# A nanobody against a fish THD domain

Target, a THD domain-containing protein from Teleostei (possibly one domain of it): MLSSAASALLNVVLYSQVLFKSPSTVMGYIIQSWGSTNPETASTELLRCLQEMPDETPANSCYTAGIVQLHQGDELELVIPYRPQALVSMDADSTFFGVLQLN

Starting nanobody (VHH), 121 residues: QVQLQESGGGLVQPGGSLRLSCAASGRISRRSAMSWFRQAPGKEREFVATALWGSGSTFYADSVQGRFTVSRDNAKNTVYLQMNSLKPEDTAVYYCAINERSGYLSDPDYWGQGTQVTVSS

Structure prediction before any mutation:
Amino acid sequence: MLSSAASALLNVVLYSQVLFKSPSTVMGYIIQSWGSTNPETASTELLRCLQEMPDETPANSCYTAGIVQLHQGDELELVIPYRPQALVSMDADSTFFGVLQLN
Amino acid sequence: QVQLQESGGGLVQPGGSLRLSCAASGRISRRSAMSWFRQAPGKEREFVATALWGSGSTFYADSVQGRFTVSRDNAKNTVYLQMNSLKPEDTAVYYCAINERSGYLSDPDYWGQGTQVTVSS
């Protein structure tokens, strides 16, 4: 156990986009973090993106970005909840996730 | 292996409320999602709501947004669906399901047996 040191706080820009191809009327995702010191149960929702889907051509991109604080060693995860018949384009210019450390 | 047991279904008048429970036996991964689905006679099964096991983050179908609330109790290995302002269109068999990897768009890995909800005057 570290007796005198705390985990470094990181200020990071998170940015992400998912291109949905789904007949559902609203699609979305979250970005969440998992702490390195609490591996069993807890995670934290950091960002959320929701988009309405067009009726006739069910394709739309959902972009979000924000500045969050993380600790060194934290793990990030983009989660799309299950929906029947949900489709996502995995082309890199359509669906992506990025992290930019500010400090 | 995970086994799921739904409870709390029944007959209720329009405008009424019900609370469904889904108890899981066995270990639930921290990355799991627990979801509710429903299927009315003659219709395809549809998504209702999801709670992520790790964060408690929730997602809802448009048709239930604002009326239903999903939650989870990690200590009891249980997810709940509080259904308020019920309408006849909510009549269905409600199923609980688990995806062990919440970051994938895949069919649930485990399903419960379902509980009937009937909204009728």

The site spans target strands bearing hydrophobic Ile30, Trp34 and Val79 and charged Glu45, Arg48, Glu75 and Glu77, along with loops around Ser43 and from Ile80 to Val88. Numbering is sequential along each chain, not an antibody scheme. All structures and binding effects here are computational predictions, with no experimental measurements behind them.

Each candidate mutates the nanobody and is compared with the working design, the best so far. Mutations come in pairs, so neither partner alone can be assigned the outcome.

## Arg31→Lys + Ser106→Trp

In CDR1, Arg31 lies against target Trp34 and forms salt bridges with Glu75 and Glu77, while Ser106 in CDR3 grazes target Tyr82. What do lysine and tryptophan do here?

The candidate is predicted to bind much worse, with no reliable placement on the target, and is dropped. Lysine keeps the charge but lacks the flat guanidinium group that may suit both an aromatic ring and neighboring carboxylates. Tryptophan may also be too bulky.

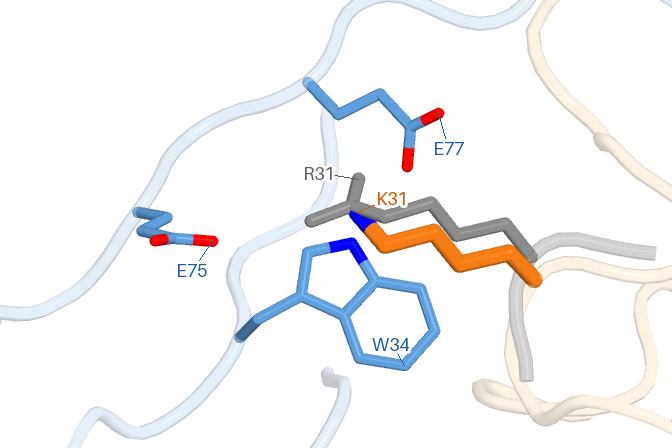
Arg31→Lys beside target Trp34, Glu75 and Glu77, with the old side chain gray, the new one orange and target residues blue. The close-ups each come from a single predicted structure, whose polar contacts are dashed; a bond that most other predictions lack is treated as absent in the text.

## Leu52→Ile + Asp107→Tyr

Leu52 in CDR2 rests on target Ile30 and Val79; Asp107 in CDR3 hydrogen-bonds to target Tyr82. How does this pair fare?

Predicted binding is sharply reduced, so the starting design stays. No dependable pose emerges. Isoleucine branches closer to the backbone than leucine and may fit the hydrophobic patch differently, while tyrosine adds a large ring.

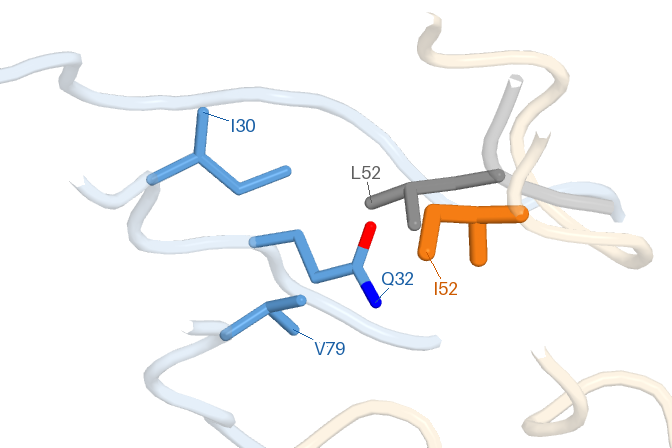
Leu52→Ile with target Ile30, Gln32 and Val79.

## Gly103→Lys + Leu105→Phe

Within CDR3, Gly103 only brushes target Glu77, Leu78 and Val79, and Leu105 nestles against target Ile80 and Val88. What comes of enlarging both?

This candidate comes out behind in the prediction and is set aside, its binding geometry uncertain. Lysine might have reached target Glu77, but either larger side chain could crowd the loop.

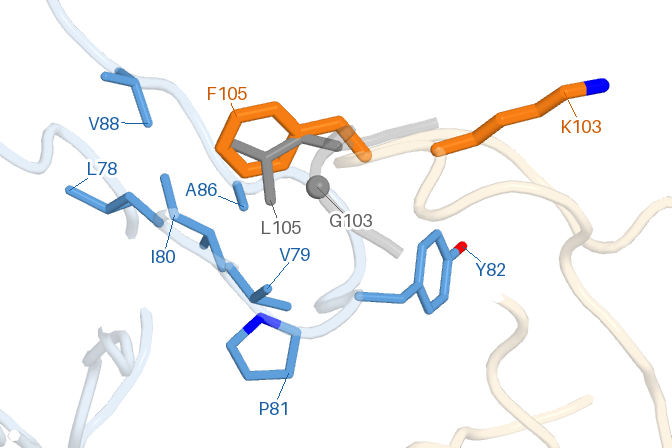
Gly103→Lys + Leu105→Phe near target Val79, Ile80 and Val88.

## Leu52→Asp + Leu105→Trp

These leucines cover separate target patches, Ile30 with Val79 and Ile80 with Val88. How do an acid and an indole compare?

The result is expected to be a far weaker binder and is not kept. It has no convincing pose. Burying aspartate against hydrocarbon would probably be costly, and tryptophan may overfill the other patch.

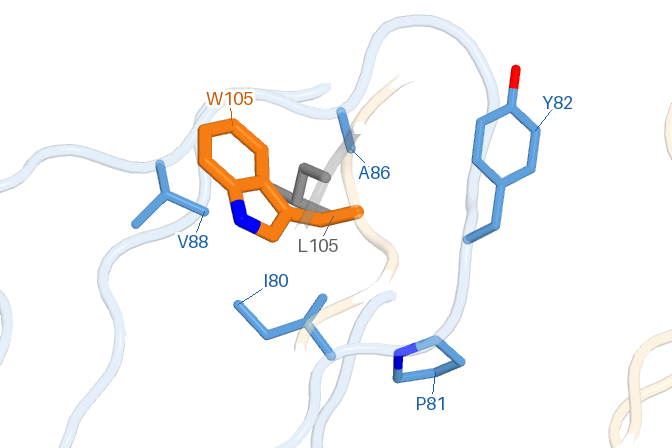
Leu105→Trp among target Ile80, Pro81, Tyr82, Ala86 and Val88.

## Ser55→Asn + Gly103→Pro

Ser55 in CDR2 hydrogen-bonds to target Gln32 and sits against Ser43, with which it shares a backbone-mediated hydrogen bond. Gly103 hardly engages the target. What follows from an amide and a proline?

Predicted binding is improved, and this becomes the working design. Asn55 hydrogen-bonds to target Gln32 and Ser43. Pro103 lies on target Val79 and makes a backbone-to-backbone hydrogen bond with Ile80, perhaps because its ring steadies CDR3.

Elsewhere, nanobody Thr50 gains a hydrogen bond to the target's Pro81 backbone. Target Tyr82 now meets nanobody Phe47 and Phe59 instead of Phe37 and Asp107, and Leu52 loses contact with target Val79.

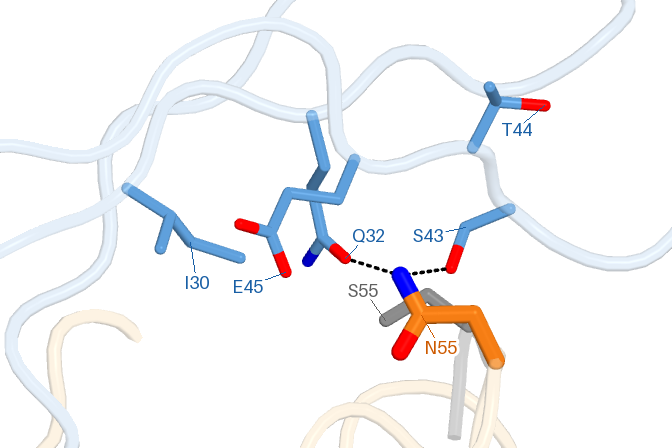
Ser55→Asn with target Gln32, Ser43 and Glu45.

## Ser57→Thr + Leu105→Val

Ser57 in CDR2 hydrogen-bonds to target Glu45. Leu105 now touches target Ile80, Ala86 and Val88 and shares a backbone hydrogen bond with Gln85. What happens with beta-branched replacements?

Predicted affinity is much lower, no pose is well supported, and the working design stands. Threonine's extra methyl may misalign the hydroxyl, while valine may fall short of the surface leucine reaches.

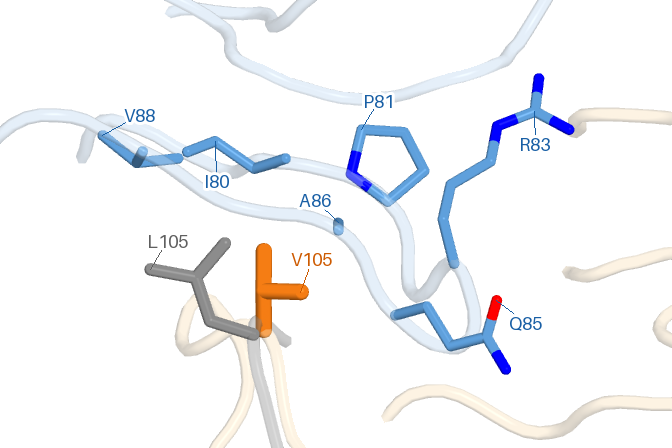
Leu105→Val near target Ile80, Gln85, Ala86 and Val88.

## Gly54→Leu + Tyr104→Met

Gly54 in CDR2 hydrogen-bonds to target Ser43, backbone to backbone, and Tyr104 in CDR3 covers target Val79 and Pro81. How do aliphatic side chains perform?

The candidate falls far behind in the prediction and is discarded, without a trustworthy pose. Such close backbone contact may leave no room for leucine, and methionine gives up tyrosine's broad, rigid face.

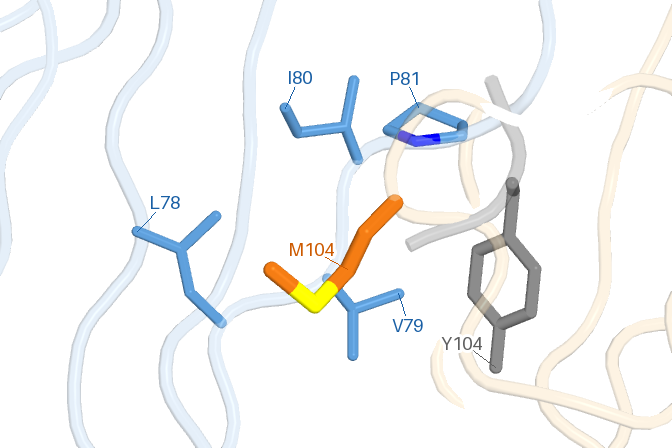
Tyr104→Met beside target Val79, Ile80 and Pro81.

## Phe59→Ser + Asn99→Glu

Phe59 in CDR2 contacts target Ile30, Arg48, Pro81 and Tyr82, whereas Asn99 in CDR3 skims target Pro84. What is the effect of making both more polar?

Binding is predicted to be far worse, so neither mutation is retained. The complex cannot be modelled with confidence. Serine probably leaves nonpolar surface uncovered, and glutamate brings a charge with no evident partner.

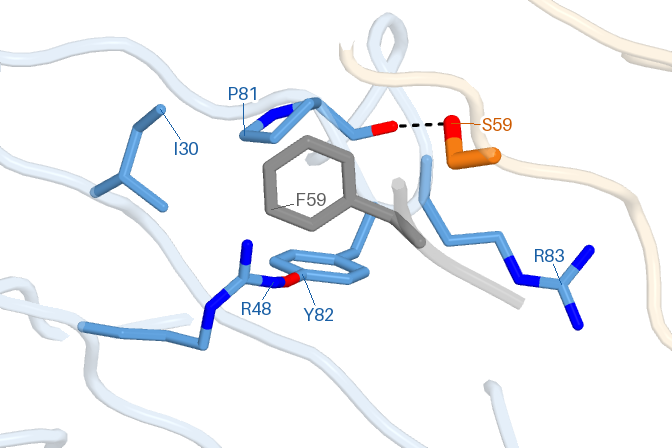
Phe59→Ser with target Ile30, Arg48, Pro81 and Tyr82.

## Gly54→Thr + Ser106→Tyr

Gly54 pairs with the target's Ser43 backbone, and Ser106 now lightly touches target Pro84 and Gln85. What do larger hydroxyl-bearing residues bring?

A much weaker binder is expected, and the working design is unchanged. With no firm pose to inspect, one guess is that position 54 needs glycine's small size or backbone freedom. Tyrosine could separately disturb CDR3.

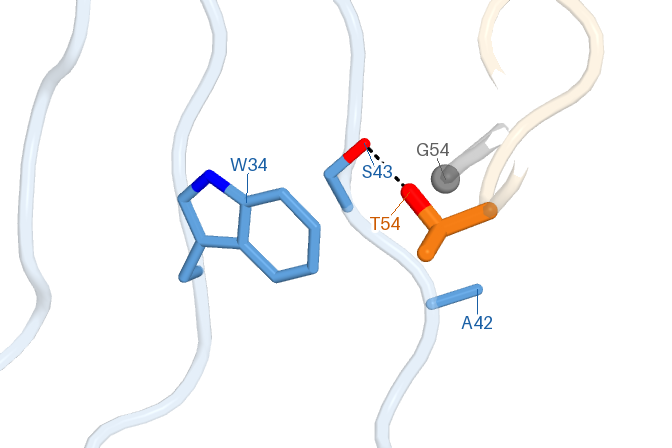
Gly54→Thr near target Trp34, Ala42 and Ser43.

## Phe59→Val + Asp107→Gly

Phe59 spans target Ile30, Arg48, Pro81 and Tyr82, and Asp107 now hydrogen-bonds to target Gln85. What comes of shrinking both?

The candidate is predicted to bind better and takes over as the working design. Val59 keeps contact with target Pro81 and Tyr82, while Gly107 just grazes Gln85. Nanobody Thr50 settles against target Pro81 and Leu52 regains Val79, although Arg30 loses a hydrogen bond to the target's Thr41 backbone and Leu105 leaves target Ala86.

A smaller, still hydrophobic residue at 59 may let its neighbors sit closer, or glycine may relax CDR3.

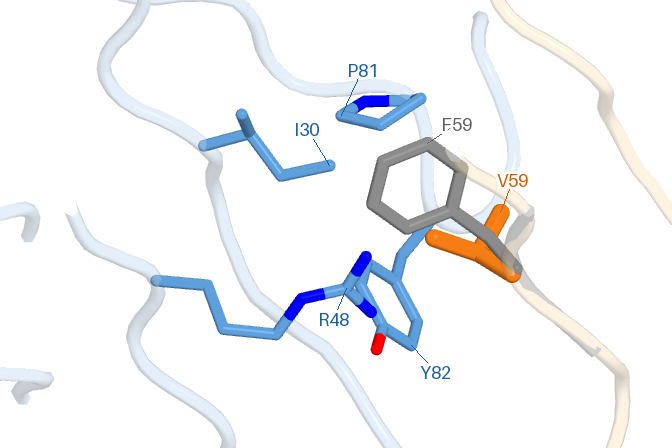
Phe59→Val with target Ile30, Arg48, Pro81 and Tyr82.

## Ser57→Asp + Pro103→Thr

Ser57 bonds to target Glu45, while Pro103 meets target Val79 and the Ile80 backbone. How do aspartate and threonine compare?

Predicted affinity drops steeply and the pair is abandoned. No credible pose is found. Aspartate would probably repel target Glu45, and threonine lacks proline's backbone constraint.

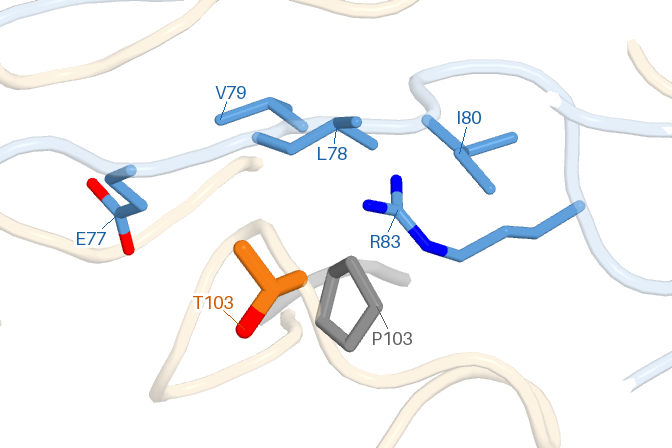
Pro103→Thr beside target Glu77, Val79 and Ile80.

## Val59→Ile + Ser106→Pro

Val59 sits against target Pro81 and Tyr82; Ser106 has only glancing contact with target Pro84 and Gln85. What do an extra carbon and another proline change?

This candidate comes out well behind in the prediction, by a large margin, and is not adopted. Ile59 touches target Ile30, Leu50 and Pro81 but not Tyr82, and Pro106 makes no lasting contact. Nanobody Phe47 loses target Pro84, Leu52 loses Val79, and Pro103 loses its bond to Ile80. These scattered losses suggest a shifted fit, caused by isoleucine's bulk, proline's rigidity or both.

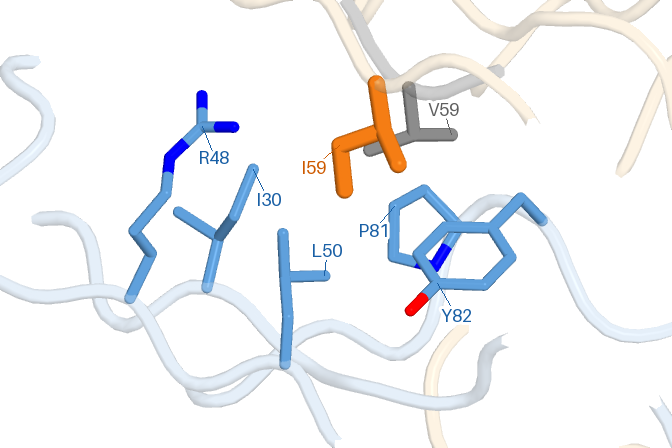
Val59→Ile among target Ile30, Leu50, Pro81 and Tyr82.

## Gly54→Met + Ser57→Arg

Gly54 and Ser57 hydrogen-bond to target Ser43 and Glu45, respectively. How does CDR2 respond to long side chains?

Predicted binding is greatly reduced, leaving the working design in place. The pose is unresolved. Arginine complements glutamate in charge, but both replacements may be too large for this close approach.

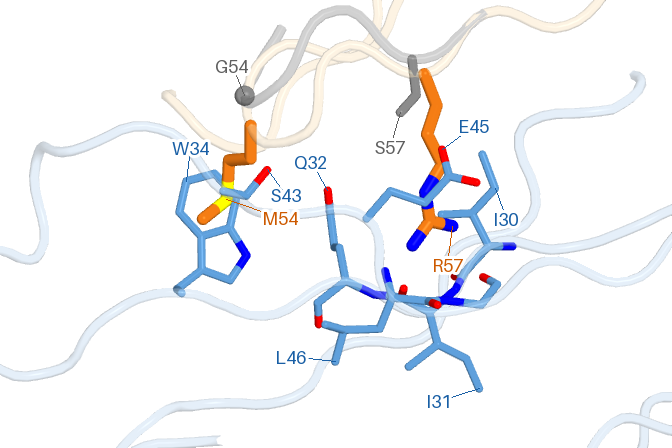
Gly54→Met + Ser57→Arg, laid onto the earlier design's pose, near target Gln32, Trp34, Ser43 and Glu45.

## Leu52→His + Leu105→Met

Leu52 now contacts target Ile30, Val79 and Pro81, and Leu105 lies on target Ile80 and Val88. What about an imidazole and a thioether?

The candidate is expected to be a much weaker binder, has no secure placement and is dropped. Histidine is probably too polar or too flat for its patch; methionine is hydrophobic but lacks leucine's branched shape.

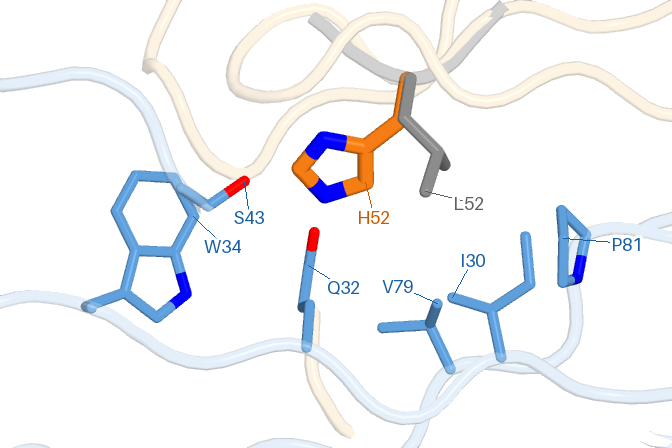
Leu52→His, laid onto the earlier design's pose, with target Ile30, Val79 and Pro81.

## Leu52→Met + Thr58→Val

Leu52 rests on target Ile30, Val79 and Pro81, and Thr58 in CDR2 has a backbone-mediated hydrogen bond with target Arg48. How do replacements of similar size fare?

Predicted affinity is far lower, and both mutations are discarded. No reliable pose results, and the earlier contacts explain little, since valine could keep a backbone bond. Leucine's particular shape may matter at 52.

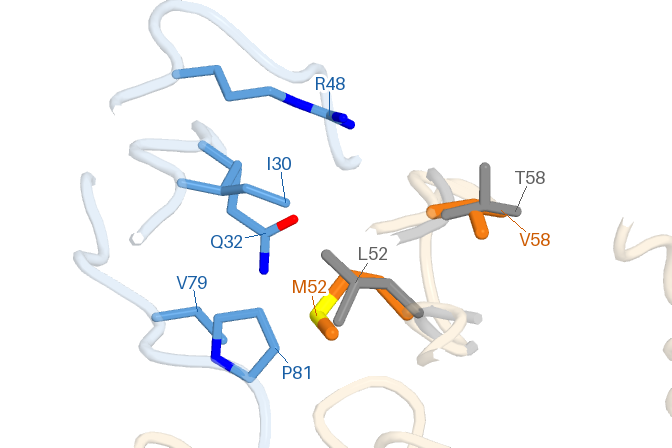
Leu52→Met + Thr58→Val near target Ile30, Arg48, Val79 and Pro81.

## Gly54→Asn + Leu105→Pro

Gly54 bonds to the target's Ser43 backbone, and Leu105 covers target Ile80 and Val88. What do two residues common in turns do?

The pair is predicted to bind much worse and is set aside, again without a clear pose. Even asparagine, which can adopt some glycine-like conformations, may crowd position 54. Proline shortens the reach of 105 and could bend CDR3.

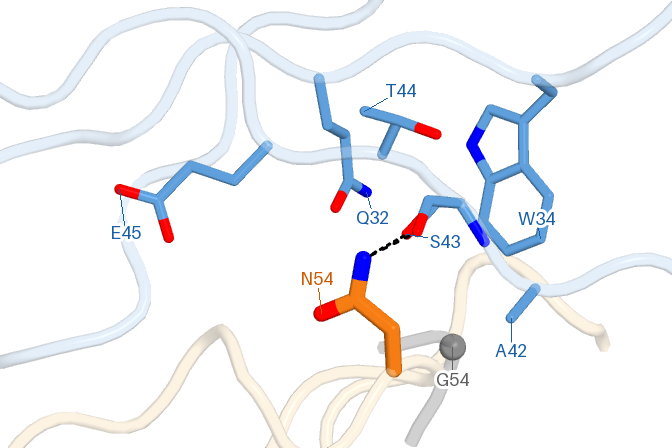
Gly54→Asn beside target Gln32, Trp34 and Ser43.

## Ser57→Ala + Pro103→Ala

Ser57 offers its hydroxyl to target Glu45, and Pro103 engages target Val79 and Ile80. What happens when both become alanine?

The candidate lands far behind in the prediction, so the working design remains. Its pose is uncertain. Alanine cannot make serine's side-chain hydrogen bond, and losing the proline ring may loosen CDR3.

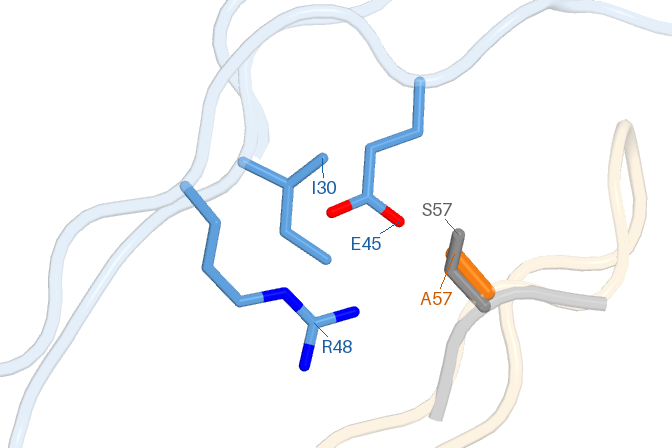
Ser57→Ala with target Ile30, Glu45 and Arg48.

## Arg31→His + Gly107→Thr

Arg31 lies on target Trp34 and pairs with Glu75 and Glu77, while Gly107 brushes target Gln85. How do histidine and threonine perform?

Predicted binding is severely reduced, and the candidate is not carried forward. It yields no dependable pose. Shorter and mostly neutral, histidine is unlikely to sustain arginine's salt bridges, and threonine may restrict the loop.

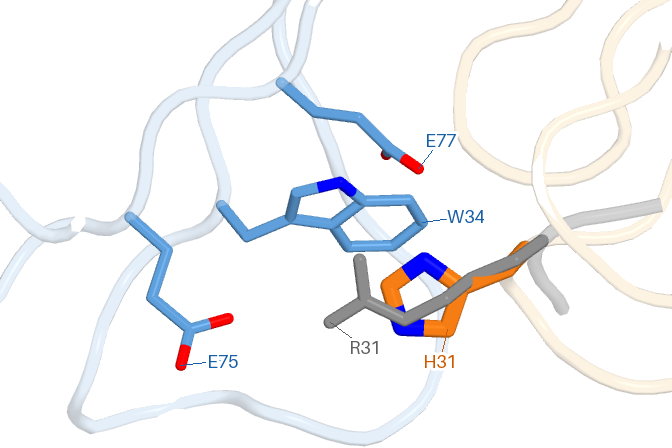
Arg31→His beside target Trp34, Glu75 and Glu77.

## The resulting design

The best design carries Ser55→Asn + Phe59→Val + Gly103→Pro + Asp107→Gly. It is predicted to bind far better than the starting nanobody, with moderate confidence in the modelled interface.

Final sequence: QVQLQESGGGLVQPGGSLRLSCAASGRISRRSAMSWFRQAPGKEREFVATALWGNGSTVYADSVQGRFTVSRDNAKNTVYLQMNSLKPEDTAVYYCAINERSPYLSGPDYWGQGTQVTVSS

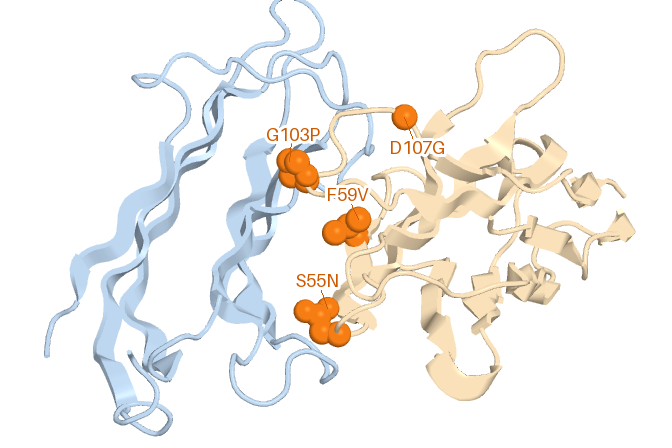
The whole final complex, with the target pale blue, the nanobody pale orange and side chains that differ from the start as orange spheres.

## What this target wants from a binder

The predictions favor shape-matched hydrophobic contact around the target's Val79 to Val88 stretch. Nanobody Leu52 covers target Ile30, Val79 and Pro81; Leu105 covers Ile80 and Val88; and compact Val59 meets Pro81 and Tyr82. Pro103 and Tyr104 lie on target Val79, with Pro103 also bonding to the Ile80 backbone. Framework Phe37 and Phe47 meet target Pro84.

Around that core, they favor arginine at nanobody position 31 for target Trp34, Glu75 and Glu77, glycine at 54 against the Ser43 backbone, an amide at 55 for Gln32 and Ser43, and serine's small hydroxyl at 57 for Glu45. Small residues appear to suit 106 and 107.

The predictions discourage replacing either leucine, adding a side chain at 54, changing Arg31, Ser57 or Pro103, and placing rings at 106. Because every mutation had a partner, these preferences are inferences, best supported where different replacements at one position all scored behind.